# Mutating a nanobody against a TusA family sulfurtransferase

The target is a sulfurtransferase TusA family protein from the Terrabacteria group.

Target sequence: MSASVEELKAIATPVVVDARGVSCPGPILAAKKQIAGVTVGNVMEVLATDSGTLKDIPAWCRKMGHDFLGSFEEAGAIHLFLRKAK

Starting nanobody, numbered sequentially along the chain: QVQLQESGGGTVQPGGSLKLSCSAAPEIASNIAKMGWFRQAPGQEREFVAGIRWLSGSTYYADSVKGRFTISRDNAMNAVYLQMNSVKAEDTAVYYCAAELLIPYGGTERETLYWGQGTQVTVSS

In silico complex, binder last:
């Protein structure tokens, strides 16, 4: 399921993980490291510049049972959003 | 230790205007990802009002305040402002400033969401 850009921007309190300037698999490894600290039902936002994240993050969400909410590009970064499901 | 400090609350007539301010302490200011405002009226859950994404400056608003409230920022002072115009009785609430910090790559930050102590806004004739 993917949300509109406006809906993604309006998410109020995501946990924001900065993986800009890091090549694959760095962004997915950062998400894996930090997801333990995210409350089930809450959102993680990953900031990235390596376009491989657009495939890796959704695939990881499917594997782990998390909800990939969508992404957009802004200010030189890819913003990826997922909701911890379990 | 106060990390976010609000000011500007008070009593205002319906249809009037009020400007809220919130400043971030230097120790959190370098890692702000988003900053904004929530509010809580008596007997209600805390609800989102307005926010600004630090990287881009993009602003976003709850539907109930669109067209009436404007959020802005001052990067030099690490502050956000909420301009409240055309206020209504239902805007009466305690307004809380909030800041969400980003976790740097390889970082170990445990607390990423900070709240101010709140400032009362009362809309009454």
């Amino acid at each position: 399921m993917s949300a509109s850009v406006e809906e993604l921007k309006a998410i109020a309190t995501p946990v924001v993980v900065d993986a800009r300037g890091v090549s694959c698999p760095g962004p997915i490894l950062a998400a894996k490291k930090q997801i333990a600290g995210v409350t089930v039902g809450n959102v993680m936002e990953v900031l990235a510049t390596d376009s491989g994240t657009l495939k890796d993050i959704p695939a990881w969400c499917r594997k782990m049972g998390h909800d990939f909410l969508g992404s957009f590009e802004e200010a030189g970064a890819i913003h990826l959003f997922l909701r911890k499901a379990k | 230790q106060v990390q976010l400090q609000e000011s500007g609350g008070g009593t205002v007539q319906p249809g009037g205007s009020l400007k809220l301010s919130c400043s971030a302490a230097p120790e959190i200011a370098s890692n702000i990802a988003k900053m904004g405002w929530f509010r809580q009226a008596p007997g209600q859950e805390r609800e989102f009002v307005a926010g600004i994404r630090w990287l881009s400056g993009s602003t976003y608003y709850a539907d109930s305040v669109k067209g009436r409230f404007t959020i802005s920022r001052d990067n030099a002072m690490n502050a956000v402002y909420l301009q409240m115009n055309s206020v209504k009785a239902e805007d009466t609430a305690v307004y809380y400033c909030a800041a969400e910090l980003l976790i740097p790559y390889g970082g170990t930050e445990r607390e990423t969401l900070y709240w101010g102590q709140g400032t009362q806004v009362t809309v009454s004739s």

Every structure and every effect on binding described here is a computational prediction, not a measurement.

## L113→G

In CDR3 of the starting nanobody, L113 rests against target T13. Replacing it with glycine gives a variant that ranks far worse than the start, with no reliable predicted binding pose. Glycine has no side chain to cover T13 and also loosens the backbone, and either change could be responsible. The leucine stays.

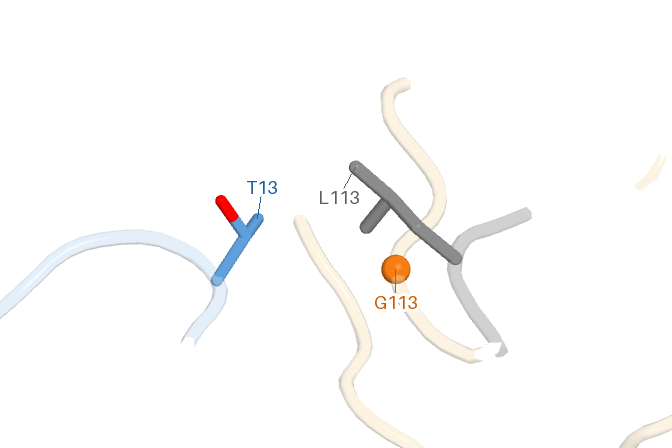
L113→G beside target T13, with the old side chain in gray, the new one in orange and the target's residues in blue. Only one of the repeated predictions is pictured each time, with dashes for its possible hydrogen bonds; the text follows the consensus of the predictions, so the two can differ.

## T112→Y

The neighboring CDR3 residue, T112, makes no lasting contact with the target. With tyrosine here, the design ranks far worse and cannot be placed on the target with confidence. Lost contacts cannot explain this, but the large ring may crowd the interface or disturb the loop's shape.

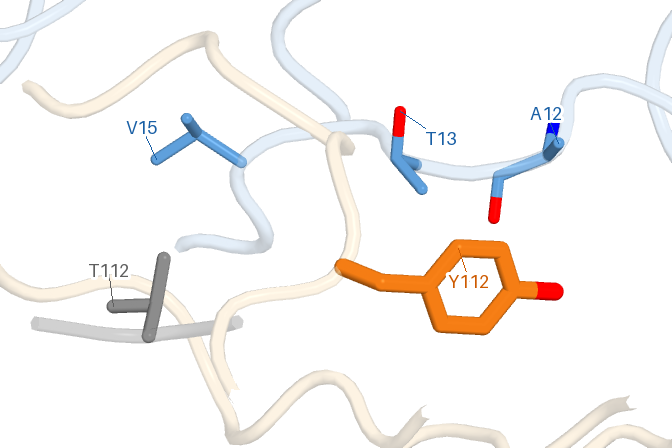
T112→Y overlaid on the earlier pose, near target A12, T13 and V15.

## L55→F + Y60→F

Both mutations fall in CDR2, where L55 lies against target A75 and Y60 against target K9 and A10. The pair ranks far worse than the start, and its pose is uncertain. One mutation adds bulk and the other removes a hydroxyl, but this variant alone cannot divide the blame between them.

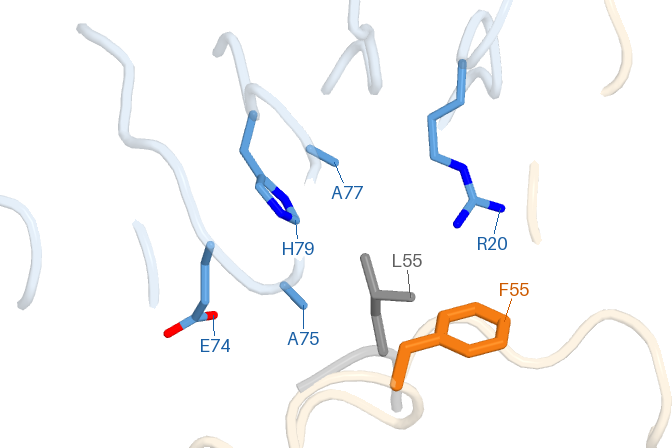
L55→F overlaid on the earlier pose, near target R20, E74 and A75.

## Y60→F

On its own, this mutation keeps the ring that meets target K9 and A10 and removes only its hydroxyl. The variant ranks worse, again without a dependable pose. The hydroxyl may matter, although it has no identified hydrogen bond to the target. Since the drop is smaller than for the preceding pair, L55→F probably added a penalty there.

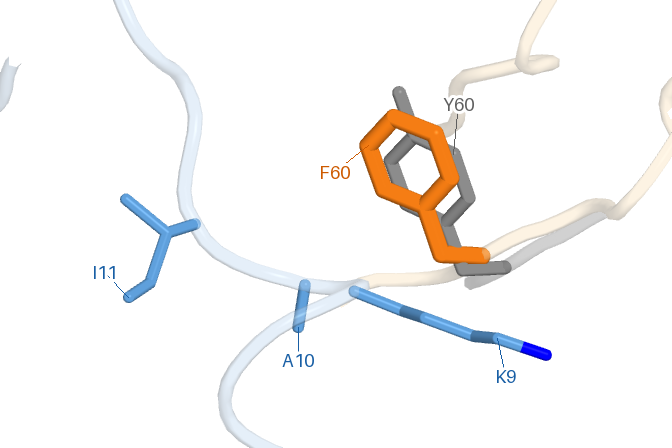
Y60→F beside target K9, A10 and I11.

## R53→K

R53 in CDR2 packs against target K9, forms a salt bridge with target E45 and hydrogen-bonds to target H79. Lysine in its place ranks far worse, and no convincing complex emerges. Positive charge alone is evidently not enough. Arginine's flat guanidinium group can donate hydrogen bonds in several directions, an arrangement the shorter lysine probably cannot reproduce.

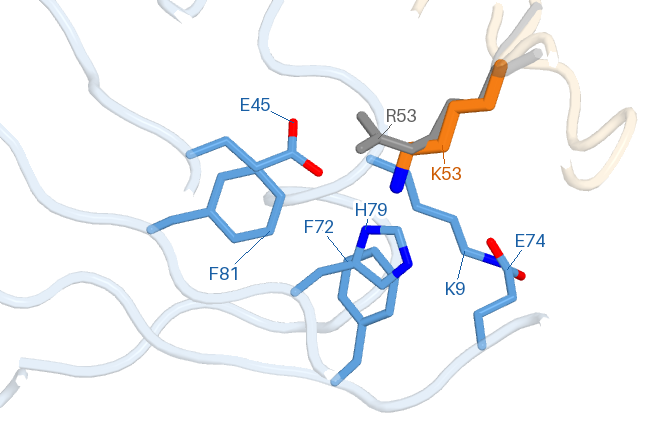
R53→K overlaid on the earlier pose, among target K9, E45, E74 and H79.

## E100→V + G107→A

In CDR3, E100 leans on target P14, while the backbone of G107 hydrogen-bonds to target Q34. Changing both produces a far worse ranking and leaves the binding mode unresolved. Valine removes a charge and alanine restricts the backbone, so either could upset the loop. Neither is kept.

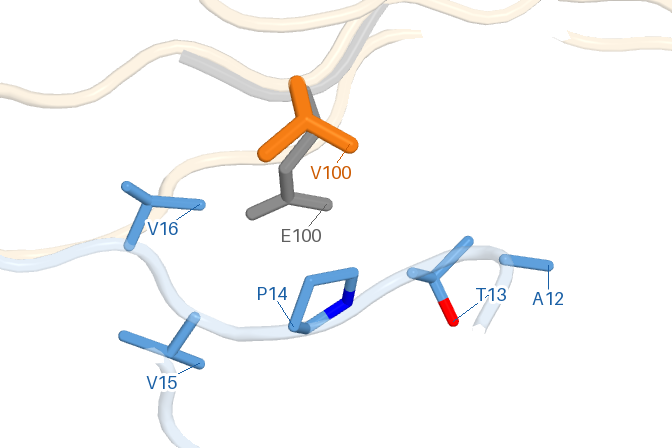
E100→V overlaid on the earlier pose, near target T13, P14 and V16.

## Y60→V

This variant swaps the CDR2 tyrosine that covers target K9 and A10 for a small, branched side chain. It ranks worse than the start. V60 still packs against both target residues, so simply touching them is not sufficient. Valine and phenylalanine both lack tyrosine's polar tip and full reach, which may be why both fall short.

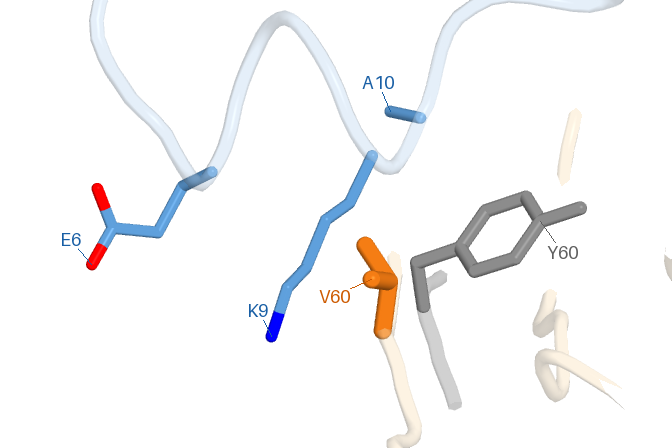
Y60→V beside target E6, K9 and A10.

## R53→G + L55→T

Here CDR2 gives up the arginine that engages target K9, E45 and H79, along with the leucine next to target A75. The design ranks far worse and has no trustworthy pose. Losing the salt bridge and hydrogen bond is a plausible cause, given the result with lysine, though the threonine may also contribute.

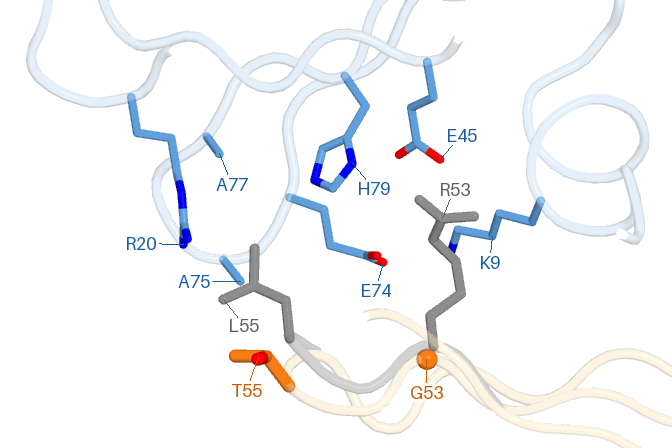
R53→G + L55→T overlaid on the earlier pose, near target K9, E45, A75 and H79.

## Y60→F + L102→Y

The removal of the hydroxyl from the CDR2 ring at target K9 and A10 is now paired with a change to CDR3's L102, which sits on target V16 and D18. Together they rank far worse, with the pose in doubt. The loss exceeds that of Y60→F alone, suggesting that tyrosine fits this stretch of target strand less well than leucine.

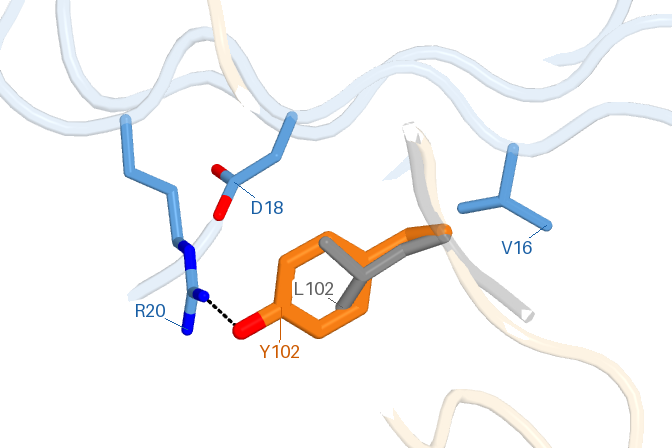
L102→Y beside target V16, D18 and R20.

## A33→V + Y105→G

A33 in CDR1 touches target V16. Y105 in CDR3 makes a backbone-to-backbone hydrogen bond with target D18 and nestles against target A19, V22, G26 and A30. This combination ranks far worse, and the prediction settles on no clear complex. Removing the ring probably uncovers a largely nonpolar patch, but valine might also crowd target V16, and the effects cannot be separated.

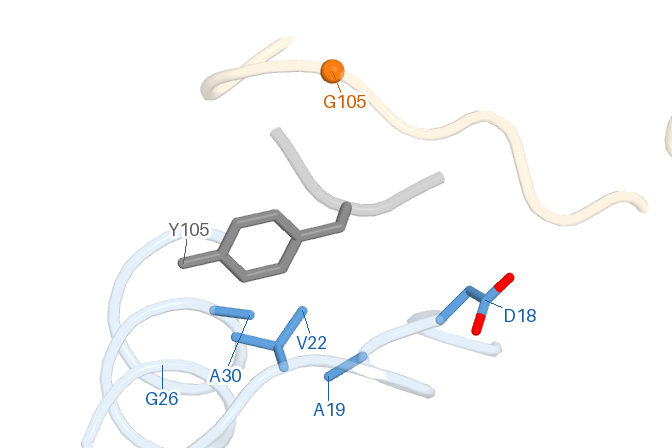
Y105→G overlaid on the earlier pose, with target D18, A19, V22, G26 and A30.

## E100→V

Now the CDR3 glutamate beside target P14 is replaced by itself. The result ranks far worse than the start and lacks a confident pose. This mutation is therefore enough to account for the earlier loss with G107→A, whose own effect remains unknown. A purely nonpolar side chain may suit the position poorly, even next to a proline.

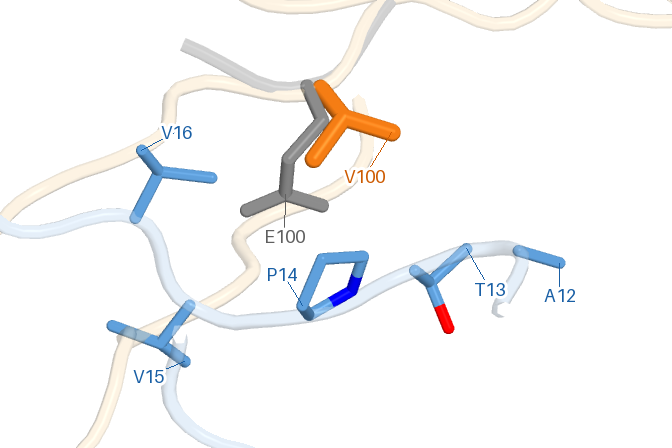
E100→V overlaid on the earlier pose, beside target A12, P14 and V16.

## G106→P

The backbone of G106 in CDR3 hydrogen-bonds to target K33. Proline here ranks far worse, leaving the nanobody's placement uncertain. Glycine allows backbone angles that proline's ring forbids, so the loop may no longer be able to turn as it does beside the target helix. The starting sequence is still the best design so far.

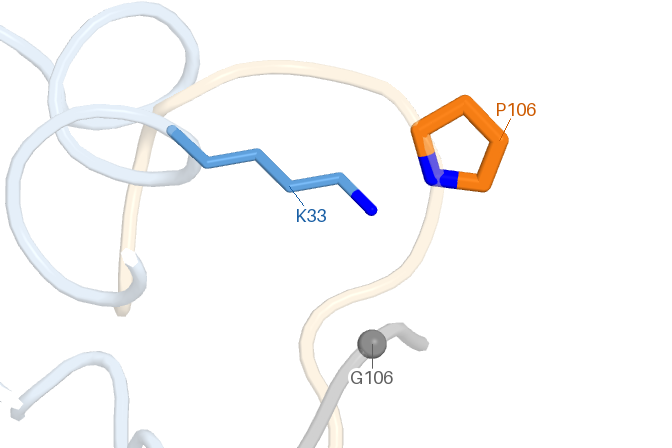
G106→P overlaid on the earlier pose, next to target K33.

## K34→R + E100→T

K34 in CDR1 hydrogen-bonds to the backbone of target I11 and packs against target P14, the proline that E100 of CDR3 also touches. The double mutant ranks better and becomes the best design so far, so both mutations carry forward.

R34 keeps the lysine's contacts and adds a salt bridge to target E45, while T100 only grazes target A12, T13, P14 and V16. Elsewhere in the nanobody, framework F38 gains contact with target T13, and R53 adds a salt bridge to target E74. The longer arginine plausibly helps by reaching the acidic patch, and threonine retains a polar group that valine lacks. Neither mutation is tested alone, so the credit belongs to the pair.

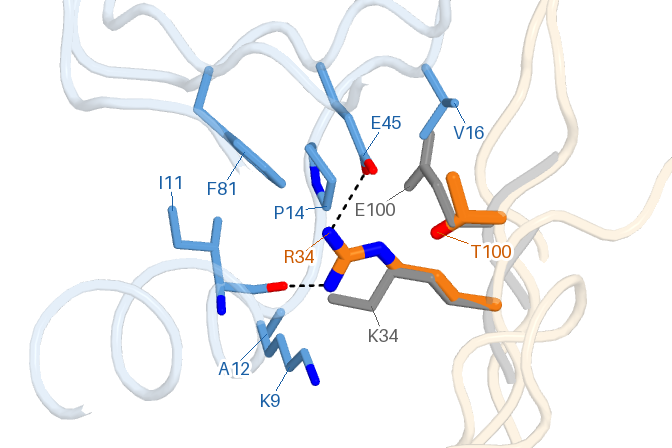
K34→R + E100→T among target I11, P14, V16 and E45.

## R53→E

In the best design so far, R53 of CDR2 bridges to target E45 and E74 while still contacting target K9 and H79. Reversing its charge ranks far worse, and no credible pose remains. A glutamate would face the target's acidic side chains, likely turning attraction into repulsion.

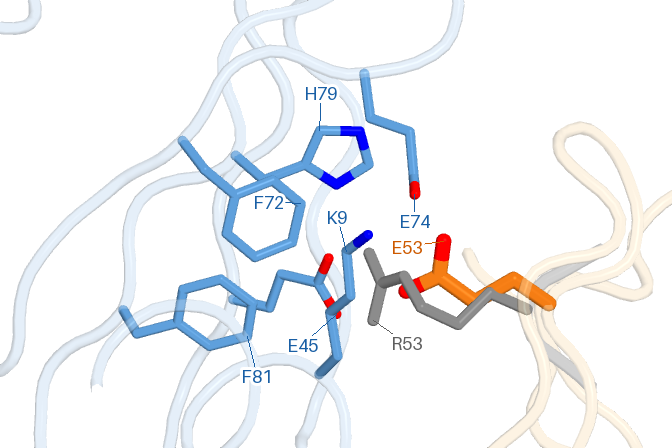
R53→E overlaid on the earlier pose, facing target K9, E45, E74 and H79.

## R53→Q

Glutamine offers a polar but neutral replacement for the same arginine, the partner of target E45, E74 and H79. It ranks worse than the best design so far. Q53 merely brushes target E45, F72, E74 and H79, and the salt bridges are gone. Because lysine also loses ground despite its charge, the site seems to favor arginine's shape and charge together. R53 stays.

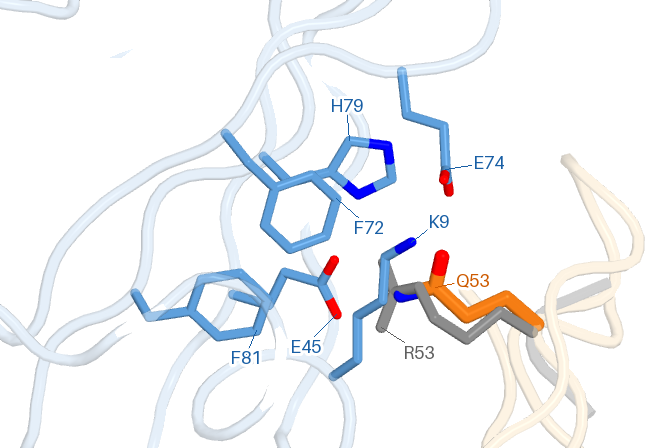
R53→Q among target E45, F72, E74 and H79.

## G107→Q

At this stage, the backbone of G107 in CDR3 hydrogen-bonds to target K33 and Q34. With glutamine, the variant ranks better and takes over as the best design so far, adding G107→Q to K34→R + E100→T.

Q107 itself has only a faint contact with target Q34, but the backbone of nanobody E109 now hydrogen-bonds to that residue. The gain may therefore be indirect, with the loop settling differently against the target helix once a flexible glycine is replaced.

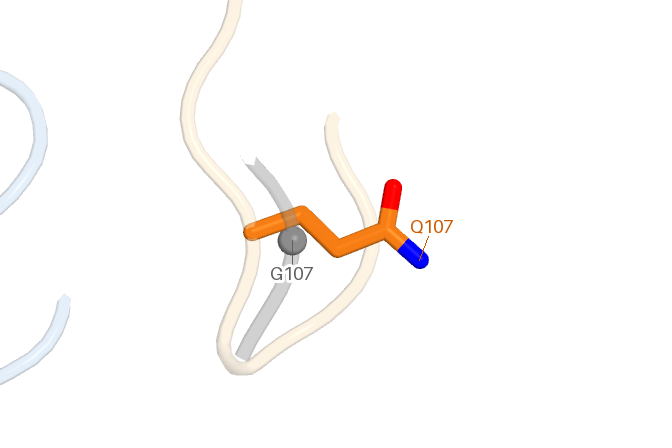
G107→Q, with no target residue close enough to be drawn.

## T100→S + Y105→N

Both CDR3 side chains shrink in this variant. T100 lightly touches target A12, T13, P14 and V16, while Y105 pairs with the backbone of target D18 and covers target A19, V22, G26 and A30. The design ranks far worse than the best design so far.

S100 only skims target A12 and T13. N105 preserves the backbone hydrogen bond but packs against target V22 alone. The missing aromatic surface is a likely cause, although the serine's share is unknown. Both mutations are dropped.

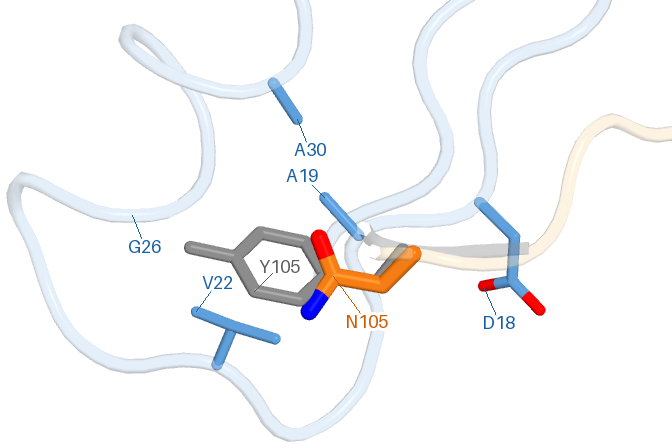
Y105→N beside target D18, A19, V22, G26 and A30.

## L101→I

L101 in CDR3 makes only marginal contact with target V16. Its isomer, isoleucine, ranks far worse and yields no well-defined complex. The contacts do not explain so large a change. Moving the branch closer to the backbone may disrupt the loop just before it meets the target strand.

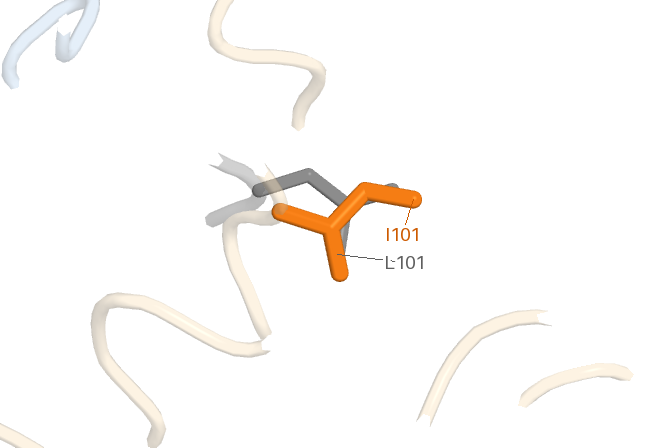
L101→I overlaid on the earlier pose, with no target residue near enough to be drawn.

## The final design

The best design overall carries K34→R + E100→T + G107→Q. It ranks far better than the start, and its predicted interface is moderately confident.

Final sequence: QVQLQESGGGTVQPGGSLKLSCSAAPEIASNIARMGWFRQAPGQEREFVAGIRWLSGSTYYADSVKGRFTISRDNAMNAVYLQMNSVKAEDTAVYYCAATLLIPYGQTERETLYWGQGTQVTVSS

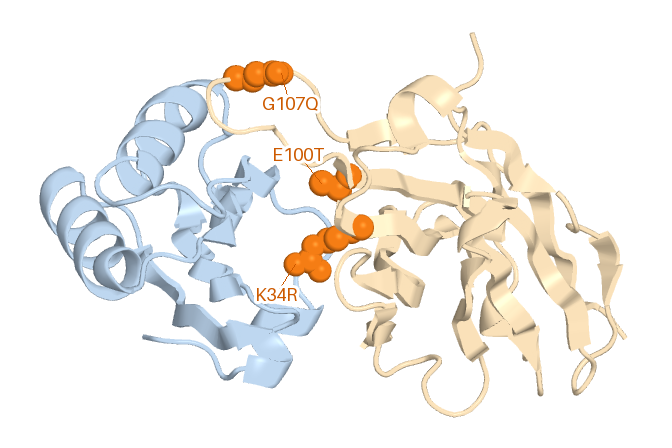
The whole final complex, with the target in pale blue, the nanobody in pale orange and the side chains that differ from the start as orange spheres.

## What this target wants from a binder

The predictions favor a CDR3 that pairs with the target's strand, through backbone hydrogen bonds from I103 to target V16 and D18 and from Y105 to target D18. Around this pairing, they favor leucine at nanobody position 102 and a large ring at 105 to cover target A19, V22, G26 and A30, though both positions were changed only alongside others. Farther along the loop, glycine at 106 and glutamine at 107 accompany a modelled conformation in which T108 and E109 meet the target's K33–Q34 region.

The acidic patch appears to want arginines. In the final model, nanobody R34 pairs with target E45 and nanobody R53 with target E74. Tyrosine is preferred at nanobody position 60, over target K9 and A10. Nanobody F38, F48 and L113 supply hydrophobic packing around target A12 and T13, and threonine at 100 is favored in combination with R34.

The predictions argue against lysine, glutamine or glutamate at nanobody position 53, phenylalanine or valine at 60, valine at 100, proline at 106 and glycine at 113. They also favor leaving L101 and T112 in place, since even residues that scarcely touch the target may help hold the binding loop in shape.